A phenylalanine on a strand lies at the heart of this binding site, offering both a ring to pack against and a backbone to pair with. It belongs to the target, a Microcin J25-processing protein McjB C-terminal domain-containing protein from Gammaproteobacteria.

Target sequence: MASQESGYKMDGFDLVEIEMFALESSDLDIDCNGSADLMSLLLDRMSVDHTRMCGLATHTRTGKRVFPHCWLELPGGFIVDVRLQKWLGDRDDIPHGVFDKCDCSIVYQGDIDPRERMSMEEIHELAGIGKDFDGIQI

Starting minibinder, 83 residues: MSKEDLEEFKRLVEKHRPLIEFFPDKFREIVENMDNLDKIIIGDLRVRRALRKLKELFKKNPELKEMFLKIIEEAERRKRARQ

The two are predicted to dock like this:
Amino acid sequence: MASQESGYKMDGFDLVEIEMFALESSDLDIDCNGSADLMSLLLDRMSVDHTRMCGLATHTRTGKRVFPHCWLELPGGFIVDVRLQKWLGDRDDIPHGVFDKCDCSIVYQGDIDPRERMSMEEIHELAGIGKDFDGIQI
Amino acid sequence: MSKEDLEEFKRLVEKHRPLIEFFPDKFREIVENMDNLDKIIIGDLRVRRALRKLKELFKKNPELKEMFLKIIEEAERRKRARQ
Repeated sequence: MASQESGYKMDGFDLVEIEMFALESSDLDIDCNGSADLMSLLLDRMSVDHTRMCGLATHTRTGKRVFPHCWLELPGGFIVDVRLQKWLGDRDDIPHGVFDKCDCSIVYQGDIDPRERMSMEEIHELAGIGKDFDGIQI
Repeated sequence: MSKEDLEEFKRLVEKHRPLIEFFPDKFREIVENMDNLDKIIIGDLRVRRALRKLKELFKKNPELKEMFLKIIEEAERRKRARQ
């Protein structure tokens, strides 16, 4: 806190800007992997440290599970995730945007995504695939 | 079993091998419940499409399902060995 009295600006990243990009990306017809990789590419351009995560997301109130699910983790314990409401519903307790990992009703259980990050070209191709997921089941 | 079905199986497995080997317990759960996945939402479009194709391949070729389960079993062993 001492650096704020001298007009200190937080080094590393601007959560408001990151959330703006994440929310804009939520309009794209892409899945969680495409969304996470797109944001990862943008965060690299902004020189923001982050980790690409993959695993299981569990909504504690309903027990519903999403797998595989992809998200980003930022320094300071923040998550970037704009895809859970699509699967779990537009509920007040389903987080959307940039939020504190500890302040949400989703249990994230995962590790560093073992897959290579998609290129921008691959993410754009994915947008066409989104029309194929009518229904949640296989 | 046709050569085409075997090659498609191999392609799908190799494309998704990093996830299968990293989360073998979840892929076992999925394979054991393929006809009724109400308990897990497949949130990744490419994985969902691959699972749909694998489901059809396993119906036509039960031996491919056995091969997939062996791949999962080996991944489970390797994961335990890292602990």

Every structure here is a computed model, and every outcome is predicted rather than measured. Each mutant is built on the running best, initially the starting design, and compared with it. All edits are in the binder.

## Mutant 1: R48V

Binder R48, in helix 3, lies against target W87 and F133. Does R48V weaken the interaction?

Prediction: No, it is essentially unaffected. Valine keeps only F133, while binder L45 and R52 reach target L126 and I138 respectively, perhaps compensating. The edit is not kept.

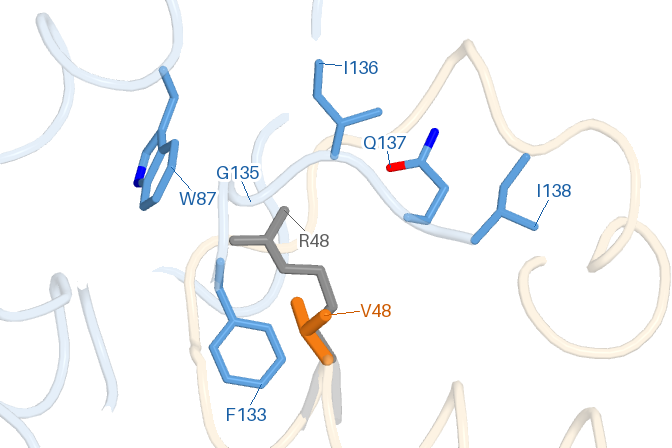
R48V near target W87 and F133, with the old side chain gray, the new one orange and target residues blue. In every panel, a dashed line is a polar contact in that particular model; the discussion ignores those that don't recur across predictions.

## Mutant 2: V47K

Binder V47, in helix 3, rests on target P68. What is the binding outcome of V47K?

Prediction: A large reduction. The binder cannot be placed with confidence. A long, charged side chain probably fits poorly at this nonpolar contact, and valine stays.

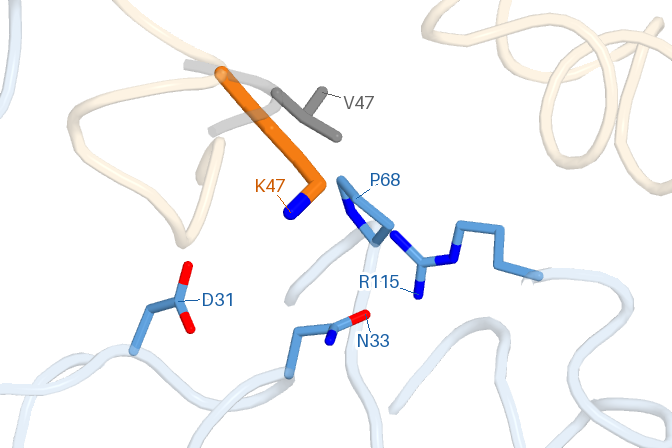
V47K beside target D31, N33, P68 and R115.

## Mutant 3: E29Q and L51Q

Binder E29, in helix 2, forms a salt bridge with target R65, and L51, in helix 3, touches target I138. Is E29Q with L51Q a neutral change?

Prediction: No, it is detrimental. Q29 only grazes R65 and Q51 has no stable contact, although binder R46 gains target M118. Either loss could be responsible, and both edits are dropped.

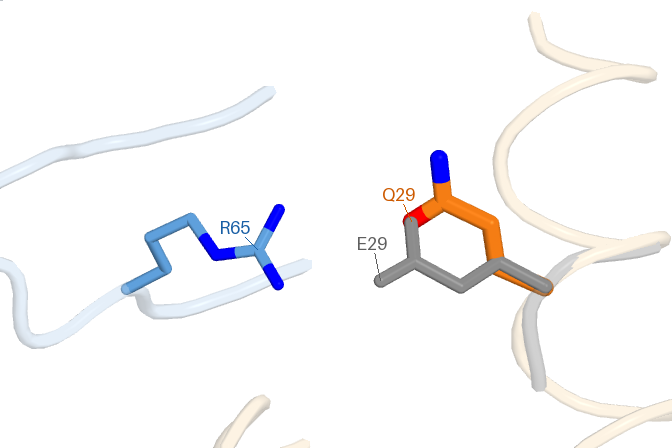
E29Q beside target R65.

## Mutant 4: I41Y

Binder I41, on the strand, pairs its backbone with target R65 and F67 and touches V66 and W87. After I41Y, does the binder bind more or less avidly?

Prediction: More avidly, it seems. Tyrosine keeps those contacts and adds target K64 and L88, suggesting that its ring fills this patch better. Binder R48 also bonds to the backbone of target Q137, and binder R52 meets target I138. This becomes the running best.

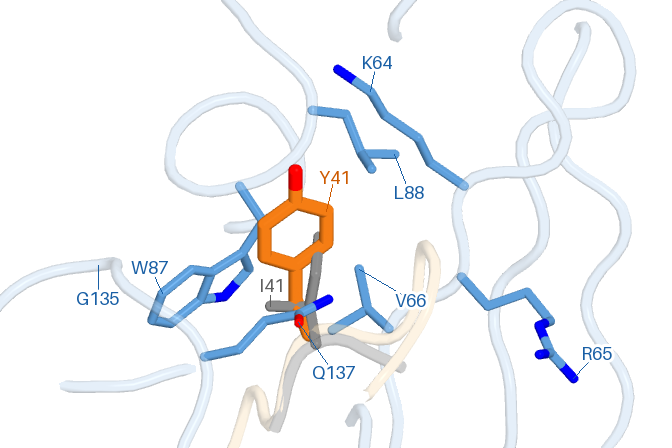
I41Y among target K64, V66, W87 and L88.

## Mutant 5: L19Q and R49L

Binder L19, in helix 1, sits against target P114 and R115, while R49, in helix 3, has no consistent partner. Do L19Q and R49L leave the target bound more firmly?

Prediction: No, far less firmly. No reliable complex emerges, and neither edit is kept. Making position 19 polar is a plausible cause, but R49L may contribute.

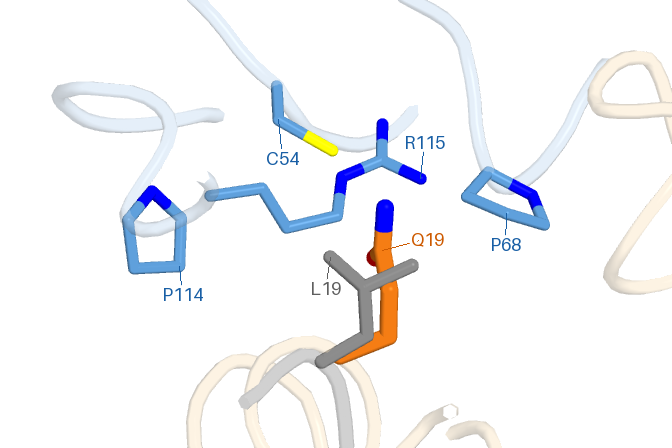
L19Q near target P68, P114 and R115.

## Mutant 6: K55Y

Binder K55, in helix 3, just brushes target I138. Does K55Y weaken the interaction?

Prediction: No, it is about the same. Tyrosine finds no lasting contact, probably because it lies at the rim of the interface. Lysine stays.

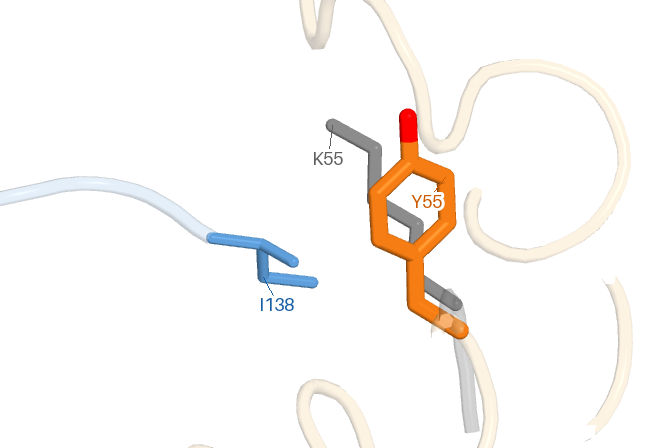
K55Y near target I138.

## Mutant 7: L19H

Binder L19 lies against target P114 and R115. What is the binding outcome of L19H?

Prediction: A large reduction. Histidine touches target P68 and hydrogen-bonds to R115 but leaves P114. Binder R48 and R52 also lose their links to target Q137 and I138. The new bond apparently cannot replace leucine's nonpolar fit, and leucine stays.

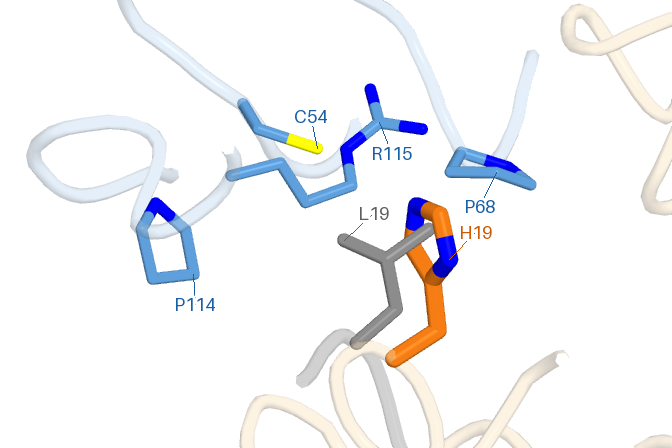
L19H among target P68, P114 and R115.

## Mutant 8: Y41D

Binder Y41 covers target K64, V66, W87 and L88 and pairs with the backbone of R65 and F67. Is Y41D neutral for binding?

Prediction: No, it is highly detrimental. Only the backbone bond to F67 survives here, and binder L19, L37 and K39 lose contacts too. A short, charged side chain probably leaves the hydrophobic patch uncovered and loosens the strand pairing. Tyrosine stays.

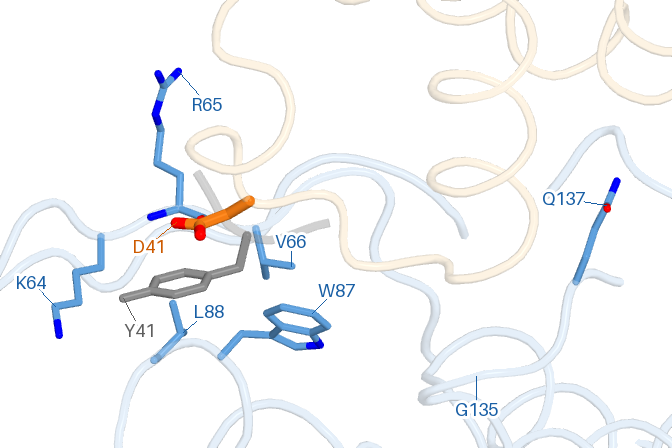
Y41D among target R65, V66, W87 and L88.

## Mutant 9: K26Q

Binder K26, in helix 2, leans on target L56 and F67. After K26Q, does the binder bind more or less avidly?

Prediction: More avidly, it seems. Glutamine retains only F67, so the contacts do not explain the gain, though shedding a positive charge might help. Q26 joins Y41 in the running best.

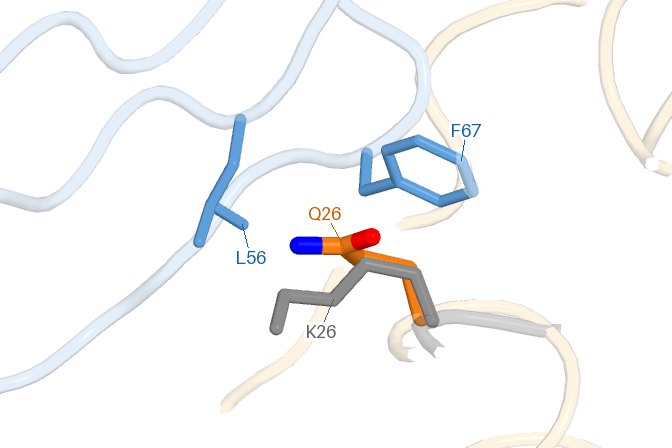
K26Q beside target L56 and F67.

## Mutant 10: F22L and G43R

Binder F22, in helix 1, touches target D111 and P114, and the binder's loop residue G43 shares a backbone hydrogen bond with target P68. Do F22L and G43R give a firmer hold than the running best?

Prediction: No, a looser one. L22 keeps both partners, but R43 loses the bond and only skims target F67, and the binder shifts. The loop may need glycine's small size, though neither edit is isolated. Both are dropped.

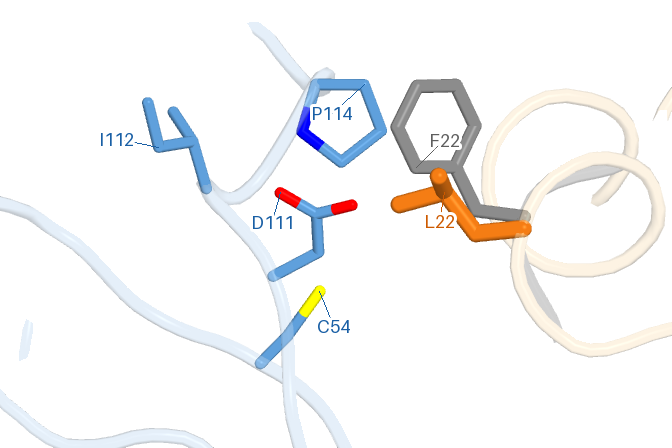
F22L near target D111 and P114.

## Mutant 11: I40L and D44A

Binder I40, on the strand, touches target R65. In the following loop, D44 meets target P68 and forms a salt bridge with R115, close to the like charge of target D31. Do I40L and D44A weaken the interaction?

Prediction: Yes, greatly. Neither new residue holds a contact, the binder moves, and helix 1 loses packing. Removing the polar group at 44 or changing the branching at 40 may unseat this segment. Neither edit is kept.

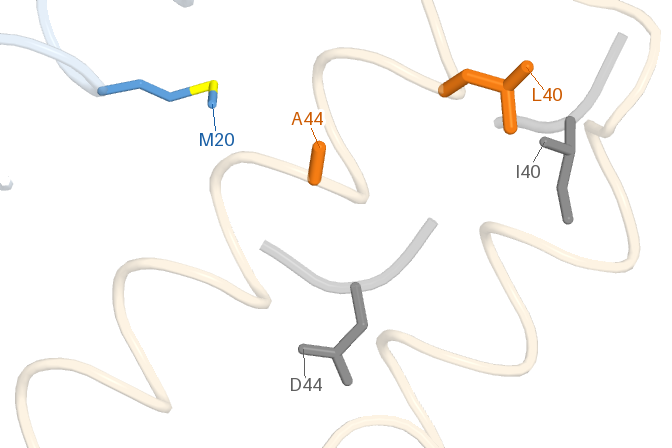
D44A and I40L with target M20, the old binder laid onto the new pose.

## Mutant 12: I40K

Binder I40 rests against target R65. What is the binding outcome of I40K?

Prediction: No meaningful shift. Lysine gives up that contact and others lapse, but binder Y41 now touches R65 and binder G43 bonds to the backbone of target C32. The isoleucine contact seems dispensable, though the running best is unchanged.

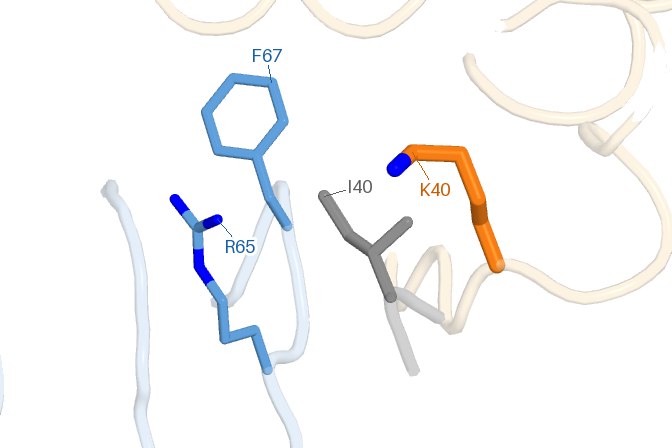
I40K beside target R65 and F67.

## Mutant 13: P18L and D44S

Binder P18, in helix 1, touches target P114, while D44 engages target P68 and R115. Is P18L with D44S a neutral change?

Prediction: Yes, neutral. L18 adds R115. Serine keeps P68 but loses both the salt bridge and the repulsion from target D31. Gains and losses may cancel, and the pair is not kept.

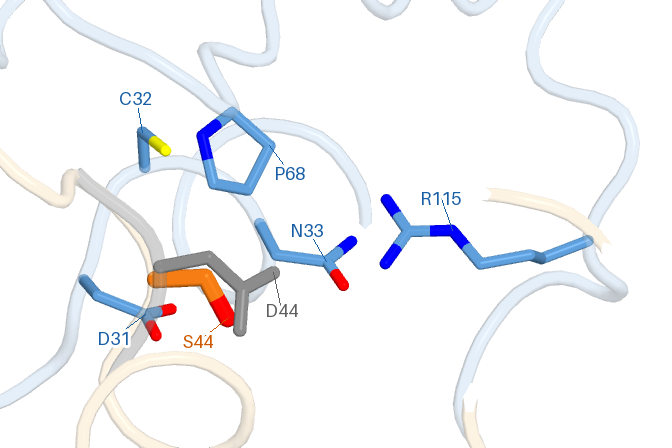
D44S among target D31, P68 and R115.

## Mutant 14: R49T

In the running best, binder R49 touches target I129. After R49T, does the binder bind more or less avidly?

Prediction: Apparently neither. Threonine has no steady partner, which suggests the I129 contact adds little. Arginine stays.

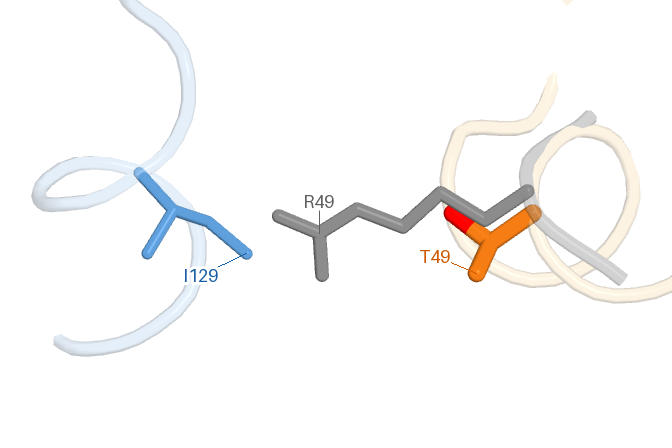
R49T near target I129.

## Mutant 15: P18L and L45F

Binder P18 touches target P114. Binder L45, in helix 3, lies against target D31 and I129, its backbone bonded to D31. Do P18L and L45F leave the target bound more firmly?

Prediction: Yes, more firmly. L18 again adds target R115, while F45 keeps the old contacts and extends to target I30, G130 and F133. The ring plausibly fills a hydrophobic hollow, but neither edit is tested alone. Both enter the running best.

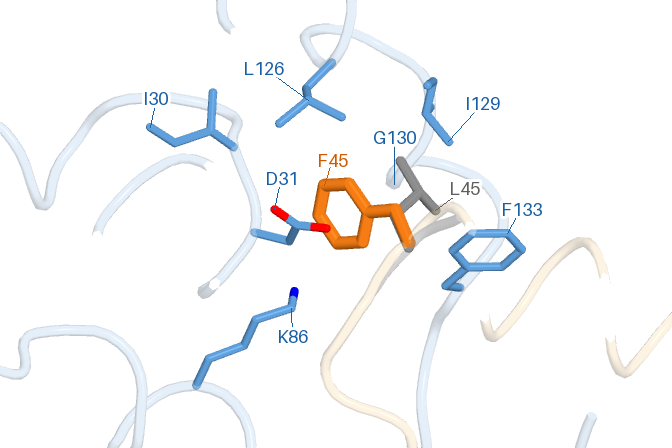
L45F among target I30, D31, I129, G130 and F133.

## Mutant 16: L18F and K55R

Binder L18 contacts target P114 and R115, and K55 now rests on target I138. Do L18F and K55R weaken the interaction?

Prediction: Yes, they weaken it. F18 trades R115 for target C54, and R55 adds a bond to the I138 backbone. Binder L19, F22 and F23 each lose a partner, so the bulky ring may disturb its neighbours, though K55R could share the blame. Both are dropped.

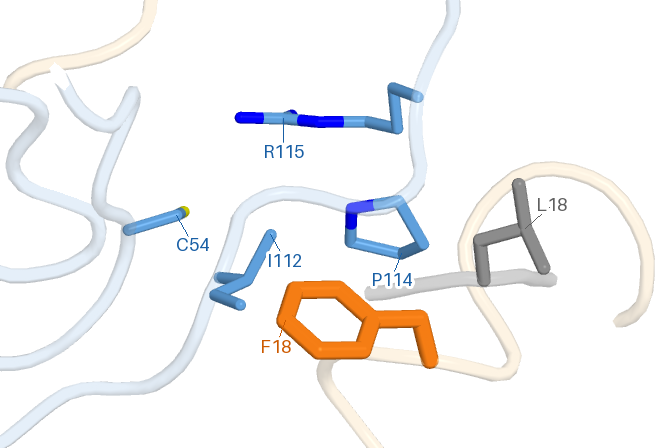
L18F near target C54, P114 and R115.

## Mutant 17: F23W

Binder F23, in the loop after helix 1, covers target C54, G55 and F67. What is the binding outcome of F23W?

Prediction: No meaningful shift. Tryptophan keeps those contacts and adds target P114, while binder K55 leaves target I138. Phenylalanine seems large enough already, and it stays.

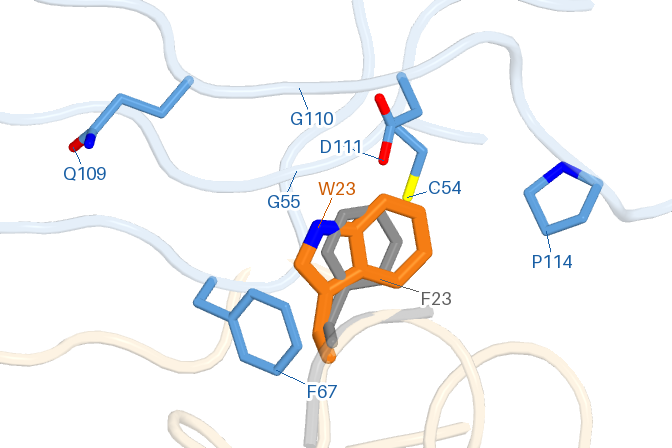
F23W among target C54, G55, F67 and P114.

## What this target wants

The best design carries P18L, K26Q, I41Y and L45F, and is predicted to bind far better than the starting design.

Final sequence: MSKEDLEEFKRLVEKHRLLIEFFPDQFREIVENMDNLDKIYIGDFRVRRALRKLKELFKKNPELKEMFLKIIEEAERRKRARQ

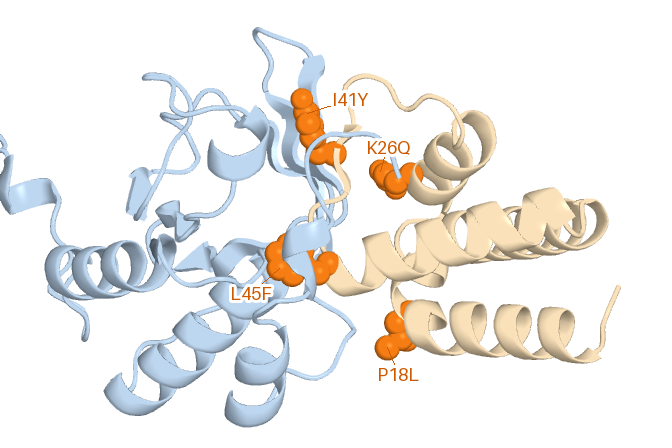
The final complex, with the target pale blue, the binder pale orange and the side chains from P18L, K26Q, I41Y and L45F as orange spheres.

The predictions favor a binder strand paired with target R65 and F67, flanked by hydrophobic packing. Aromatic rings suit binder position 41, against target W87 and L88, and position 23, against target C54 and F67. Phenylalanine at 45, by target I129 and F133, is favored together with leucine at 18. Aliphatic side chains suit 19 and 47, and glutamine is preferred to lysine at 26.

The predictions disfavor histidine at 19, aspartate at 41 and lysine at 47, suggesting that these contacts should stay largely nonpolar. Paired edits argue, less certainly, for keeping binder E29, G43 and L51, retaining a small polar residue at 44, and avoiding an aromatic ring at 18. The single edits tried at 40, 48, 49 and 55 leave predicted binding much the same.